Interviewer: The target is a DUF6993 domain-containing protein from Arthrobacter, possibly just one domain of it: MPATTETAEPAVQTAEASAVEVAERHVRDQLEKLAASSPRPNESQMLKAMTAAGFAEDDIEVSADITPTGLAVDAIEAAAPVDEQCIIGQVREGEVAMSVLPVLPGGNCFVGNGS

The starting antibody Fv, with heavy (H:) and light (L:) chains each numbered sequentially, is: VH: QVQLVQSGAEVKKPGSSVKVSCKASGYTLNKYGLHWVRQAPGQGLEWIGYIYPKYGSIEYNQKFKDKATITADESTNTAYMELSSLRSEDTAVYYCARDKRGFSYWGQGTLVTVSS VL: DIQMTQSPSTLSASVGDRVTITCSASSSVYNYHWYQQKPGKAPKLLIYTNSYLQSGVPARFSGSGSGTEFTLTISSLQPDDFATYYCHQSYGPLSTFGQGTKVEVK

The two are predicted to dock like this:
């Protein structure tokens, strides 16, 4: 199994990665691959990366990929649920940021996705 | 109200083909994945494949890759599944279902019977 | 190519019993769903995304588990609950159902 770069007490962190931790790593890996070639990805590219990370298309939520004037946004987010947590990945001008937040009431990850 | 209404039962001879329709109402077909599932008499559910028109996605269970062709017509809000080279083991009820975190809406099913 | 295996295949139970159905995946999956089906009817979604109750589903149904092991529980079986139950998962573009568990009158 792959080791982390952390030096403290590595023996206790081995094969017990939670489903959330596994999903976060897979999403990070896919979004970093995407961001290297597409620093400002569109909705379809974000969706494909999340599907490659193991999520079904209907479980994936993506933020807007263009402004009202038709220009690409400088940051785009994708999210999908694992159990009671949302795995959220952002690509901002080639850089990937990850967060894990509780699922909203009703099971969505982003506000306003009830319609 | 979201509804999926399928075409009626079909009786077919071996070697022929059939095209089952699934008309959506209460939502725009292209906004969600539309899946096909079969159930042979006395047996369980078997996933065939899906189409997600918004993203241009079409995927099949490997077992059905050379058997089924899934399409959608957005102008009529209708999905289709065509089964080719029918054999007796293709006798089943065929369902369409809409995916949004699970298959929450199903068609009523279409019985396809393949017999000589 | 994830396989889902349900246990048991058939379960005899009485009204009021606590019923547990288990589904095992051949490798880890993120989310699974549970369906109920009665003869001559389309399946009905009960539980989505592991533990969330679909609208209109009685609170006696619950789902739990993660990774490769998932459980549907009926806390006190009612006459309406005699049916066949299926687990279901998607990993990327591919979807898989368990083979089903028939819950029948003891």

Designer: Every structure and binding effect here is a computed prediction, not a measurement.

Interviewer: The backbone of H:G33 hydrogen-bonds to target D58, while H:Y50 lies against target E57 and hydrogen-bonds to it. Is H:G33A/H:Y50N predicted to weaken binding?

Designer: Yes, greatly. Both new residues only graze those acids, and neighboring hydrogen bonds to target E43 and D83 disappear. Losing the grip on E57 and D58 probably matters, but the blame can't be divided between the edits.

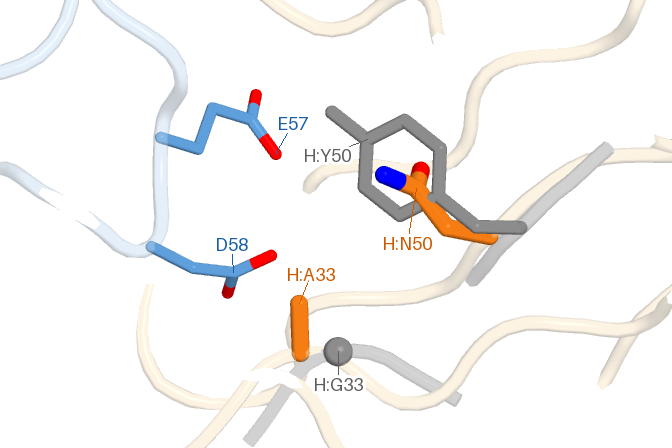
H:G33A/H:Y50N beside target E57 and D58, with old side chains gray, new ones orange and target residues blue. The close-ups each come from a single predicted structure, whose polar contacts are dashed; the text counts only contacts that most of the models share.

Interviewer: L:Y30, in CDR-L1, nestles against target A23, G54, F55 and V82, hydrogen-bonding to H26 and the A53 backbone. Does L:Y30Q enhance predicted binding?

Designer: No, it reduces it sharply. The model can't place this variant reliably, so its contacts are unknown. Flexible, polar glutamine is presumably a poor substitute for a ring on this largely nonpolar patch.

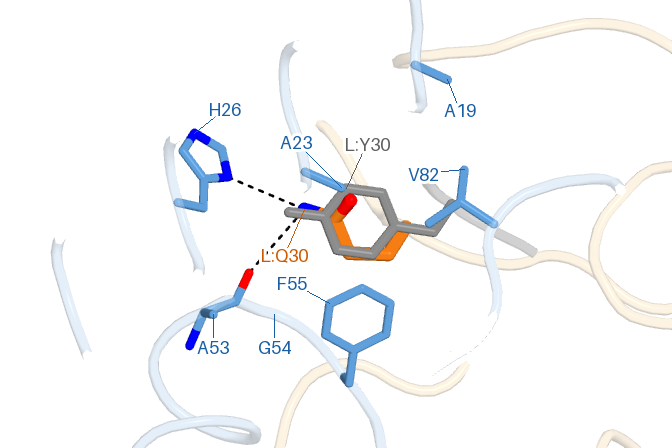
L:Y30Q with target A23, H26, A53, G54, F55 and V82.

Interviewer: H:Y55, in CDR-H2, rests on target E43 and L47 and hydrogen-bonds to E43. What's the predicted verdict on H:Y55E?

Designer: Unfavorable: much weaker binding. Glutamate still touches L47 and finds a hydrogen bond to target S44, but loses E43. Negative charge near target E43 and E57 is the likely problem.

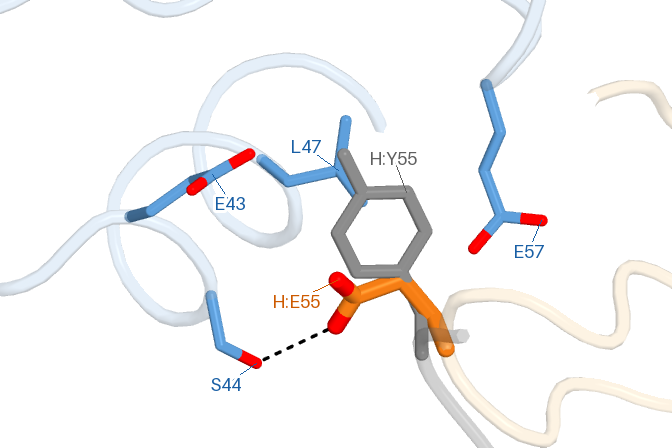
H:Y55E with target E43, S44, L47 and E57.

Interviewer: Framework residue L:Y48 just brushes target G106. Suppose someone swapped in L:Y48F. Would that be an upgrade?

Designer: No, predicted binding is more of a wash. Phenylalanine makes no lasting target contact, and the hydroxyl apparently contributes little. The starting design remains the running best.

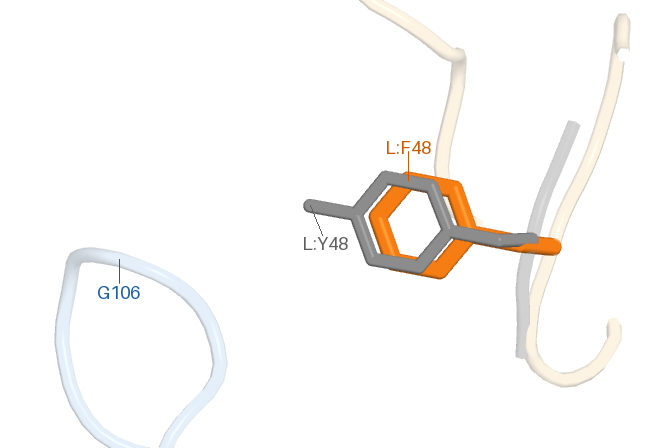
L:Y48F near target G106.

Interviewer: L:N31 hydrogen-bonds to the backbone of target P81 and D83. Does L:N31D weaken binding in the model?

Designer: Yes, severely, and no dependable binding pose emerges. Aspartate has asparagine's shape but lacks its hydrogen-bond donor, and would put negative charge beside D83. Either could explain the loss.

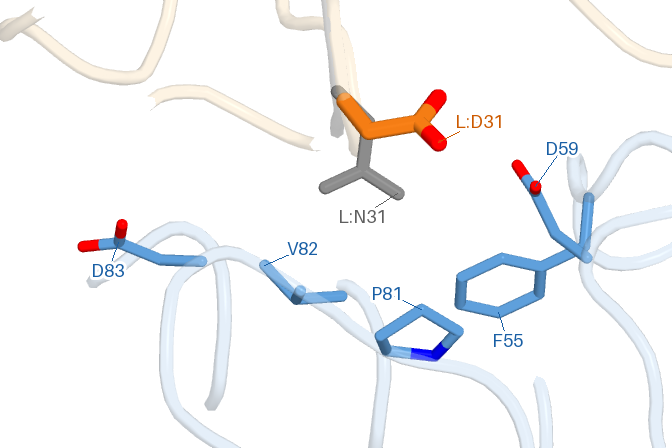
L:N31D laid onto the earlier design's pose, with target P81, V82 and D83.

Interviewer: H:Y32 lightly touches target D58 and S115, and H:Y55 holds E43 and L47. Is H:Y32W/H:Y55Q expected to enhance binding?

Designer: No, it reduces it. Tryptophan sits more snugly against D58 and S115, while glutamine hydrogen-bonds to target S44 and touches L47 and E57, giving up E43. A polar side chain may suit the L47 surface poorly, though neither edit is isolated.

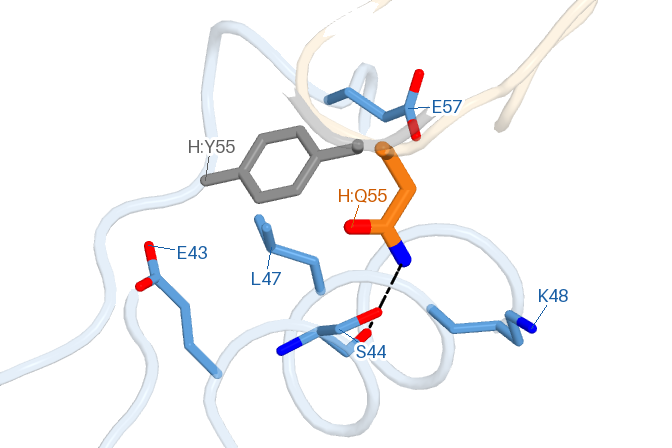
H:Y55Q with target E43, S44, L47 and E57.

Interviewer: L:Y91, in CDR-L3, lies against target G54. What's the computed verdict on L:Y91W?

Designer: Favorable: stronger binding. Tryptophan keeps G54 and also reaches target H26. Glycine leaves the backbone exposed, and a broader flat ring probably covers it better. This becomes the running best.

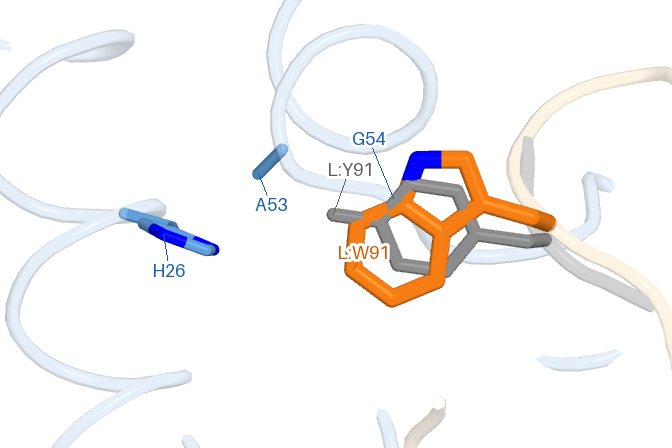
L:Y91W with target H26, A53 and G54.

Interviewer: L:P93 only skims target T51. Would swapping in L:P93D be an upgrade?

Designer: No, a predicted downgrade. Aspartate lands near target E57, where repulsion is likely, and removing proline may loosen the loop. H:R101 also trades its salt bridge with target E61 for a hydrogen bond to the D83 backbone.

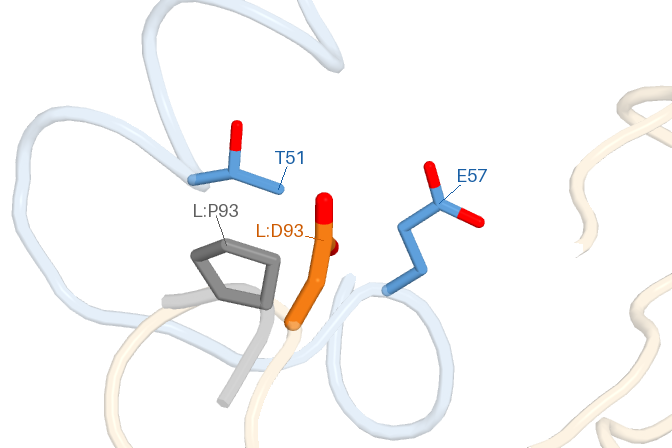
L:P93D with target T51 and E57.

Interviewer: L:W91 now covers target H26 and G54. Is L:W91R predicted to weaken binding?

Designer: Yes, by a wide margin. Arginine keeps G54 but loses H26, and L:N31 loses its bond to the target D83 backbone. Although the target is acidic, this spot seems to favor an aromatic face over a positive charge.

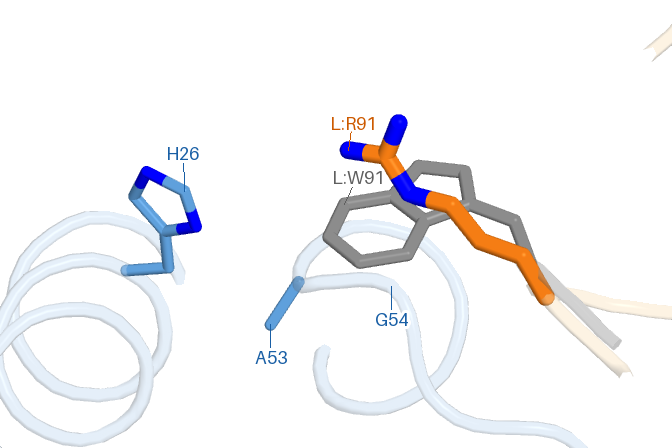
L:W91R with target H26, A53 and G54.

Interviewer: L:Y30 still fills the patch around target F55, bonded to H26 and A53. Does L:Y30L enhance modelled binding?

Designer: No, it reduces it heavily. Leucine touches A23, G54 and F55 but loses V82 and the hydrogen bonds. Elsewhere, new bonds form to target D83 and E84, while H:R101 leaves E61 and L:N31 releases the D83 backbone. Hydrophobicity alone appears insufficient here.

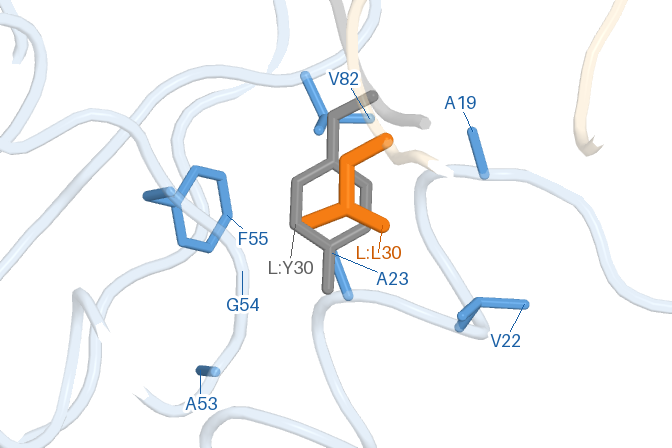
L:Y30L with target A23, A53, G54, F55 and V82.

Interviewer: H:K100, in CDR-H3, hydrogen-bonds to target N108, and L:N50, in CDR-L2, grazes target D83. What's the verdict on H:K100R/L:N50T?

Designer: Favorable: stronger predicted binding. Arginine keeps the N108 bond, threonine settles against D83, and neighboring H:R101 gains a salt bridge and other contacts with target D59. Closer fit at either acid could help, and this variant can't say which edit is responsible. Both enter the running best.

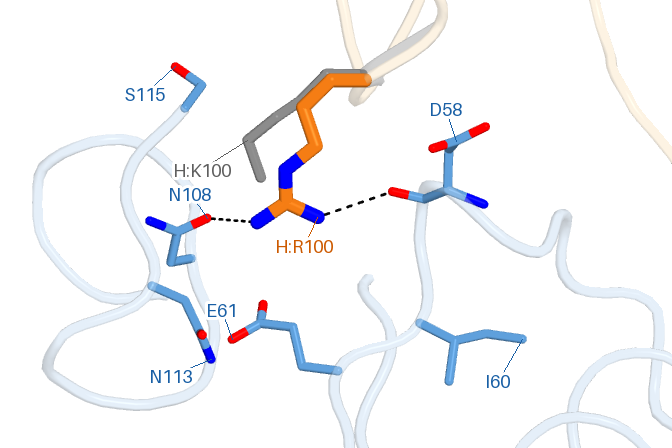
H:K100R with target D58, E61 and N108.

Interviewer: H:D99 presses against target D58, acid beside acid. Suppose someone swapped in H:D99G. Is that an upgrade?

Designer: Yes, a predicted upgrade. Glycine makes only glancing contact with D58, and H:R101 no longer rests against target D59. Relief from charge repulsion probably outweighs the lost contact. The running best now carries H:D99G too.

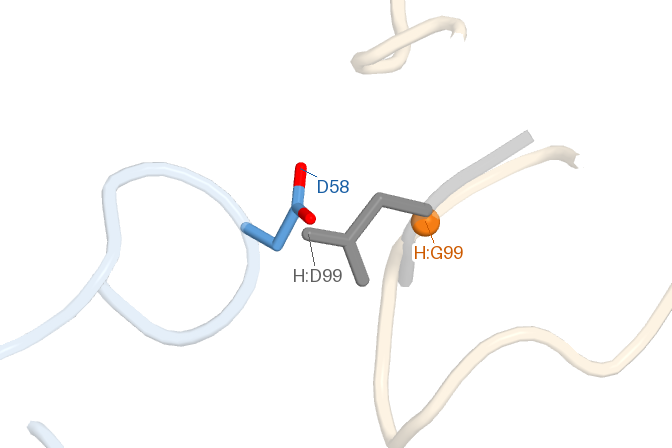
H:D99G beside target D58.

Interviewer: L:Y30 retains its ring contacts and its bonds to target H26 and A53. Does L:Y30I weaken predicted binding?

Designer: Yes, greatly. Isoleucine touches target G54, F55 and V82 but misses A23 and cannot make those hydrogen bonds. L:W91 also slips off H26. Taken with glutamine and leucine, this suggests the site needs tyrosine's combination of ring and hydroxyl.

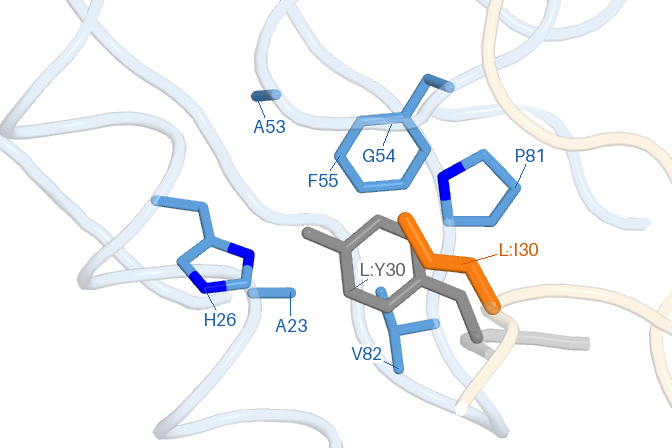
L:Y30I with target A23, H26, G54, F55 and V82.

Interviewer: L:Y52 leans on target E84 and V103, while L:S90 brushes target G54 and A56. Is L:Y52H/L:S90L expected to enhance binding?

Designer: No, binding is essentially unaltered. Histidine keeps E84 and V103 and adds D83, and leucine sits against A56. However, H:Y50 loses its packing against target E57, and L:W91 loses H26. Gains and losses may cancel, so the running best stands.

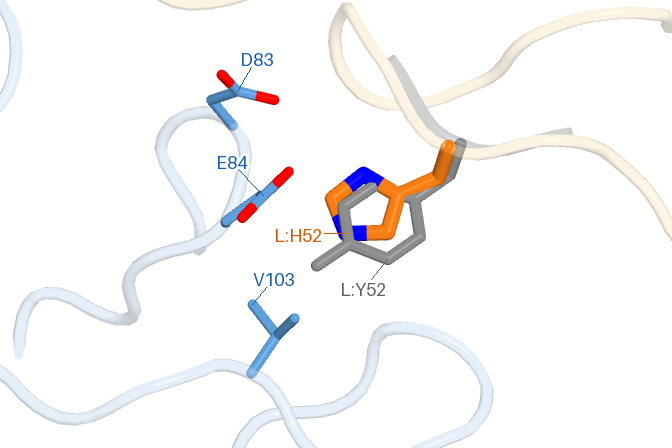
L:Y52H with target D83, E84 and V103.

Interviewer: In the running best, H:R100 has a salt bridge to target E61 as well as its N108 bond. What's the predicted verdict on the reversion H:R100K?

Designer: Indifferent: no real change. Lysine only skims target D58 and N108, so arginine's bonds seem dispensable. That points to L:N50T as the likelier source of the earlier gain, though H:D99G has since changed the surroundings. Arginine stays.

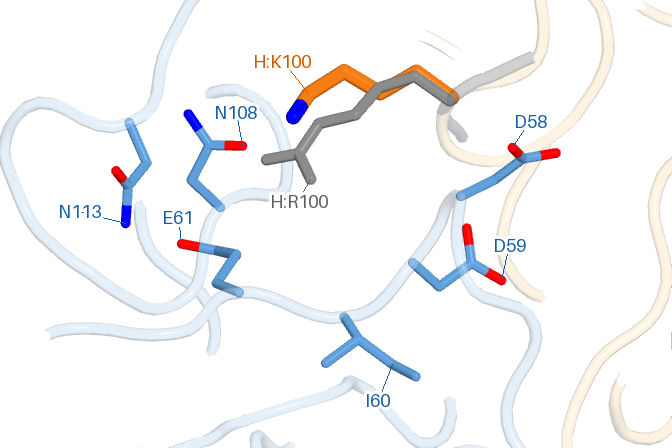
H:R100K with target D58, E61 and N108.

Interviewer: With H:R100 bonded to target E61 and N108, and L:S90 grazing G54 and A56, would H:R100Q/L:S90Q be an upgrade?

Designer: No, the prediction is a wash. H:Q100 makes only faint contact with target D58, while L:Q90 lies against A56 and hydrogen-bonds to D58. Either positive charge is unnecessary at H:100, or the light-chain edit compensates. Neither is kept.

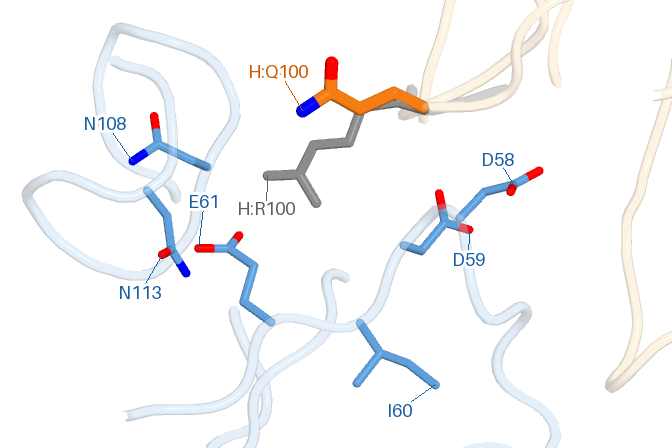
H:R100Q with target D58, E61 and N108.

Interviewer: H:Y55 holds target E43 and L47, and H:R100 holds E61 and N108. Does H:Y55L/H:R100K weaken binding?

Designer: No, predicted binding looks unaffected. Leucine rests on target L47 and E57 without bonding to E43, lysine just brushes D58, D59 and N108, and H:Y50 loses its packing against E57. Since H:R100K alone is neutral, leucine appears tolerated. Given the glutamate and glutamine variants, nonpolar bulk at H:55 probably matters more than the E43 bond.

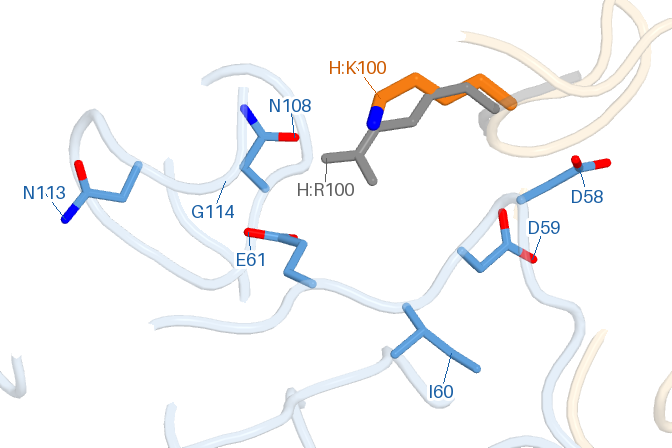
H:R100K with target D58, D59, E61 and N108.

Interviewer: Which design comes out best overall?

Designer: The one carrying H:D99G/H:K100R/L:N50T/L:Y91W. It is predicted to bind far better than the start, with a confidently modelled interface: VH: QVQLVQSGAEVKKPGSSVKVSCKASGYTLNKYGLHWVRQAPGQGLEWIGYIYPKYGSIEYNQKFKDKATITADESTNTAYMELSSLRSEDTAVYYCARGRRGFSYWGQGTLVTVSS VL: DIQMTQSPSTLSASVGDRVTITCSASSSVYNYHWYQQKPGKAPKLLIYTTSYLQSGVPARFSGSGSGTEFTLTISSLQPDDFATYYCHQSWGPLSTFGQGTKVEVK

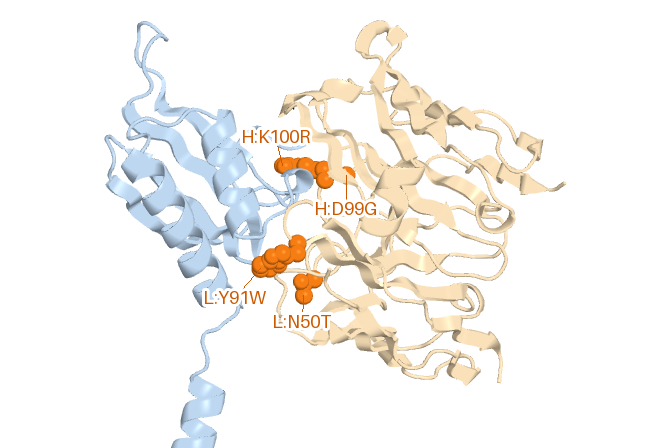
The whole final complex, with the target pale blue, the binder pale orange and side chains that differ from the start as orange spheres.

Interviewer: What does this target want from a binder?

Designer: The predictions favor aromatic rings over the patch around target H26, G54 and F55: tyrosine at L:30 for packing and hydrogen bonds, and tryptophan at L:91 for breadth. Along the target's P81 to D83 stretch, they favor asparagine at L:31 to bond with the backbone, and probably threonine at L:50.

On the heavy chain, they favor keeping H:G33 and H:Y50, tested only together, beside target D58 and E57. H:55 suits a bulky, largely nonpolar side chain against target L47, and H:99 does better as glycine than as aspartate. H:100 looks tolerant, and L:48 can spare its hydroxyl.

Above all, the predictions argue against acids near the target's own acids, as at H:55, H:99, L:31 and L:93. They also argue against giving up the rings at L:30 and L:91, even for a positive charge at L:91.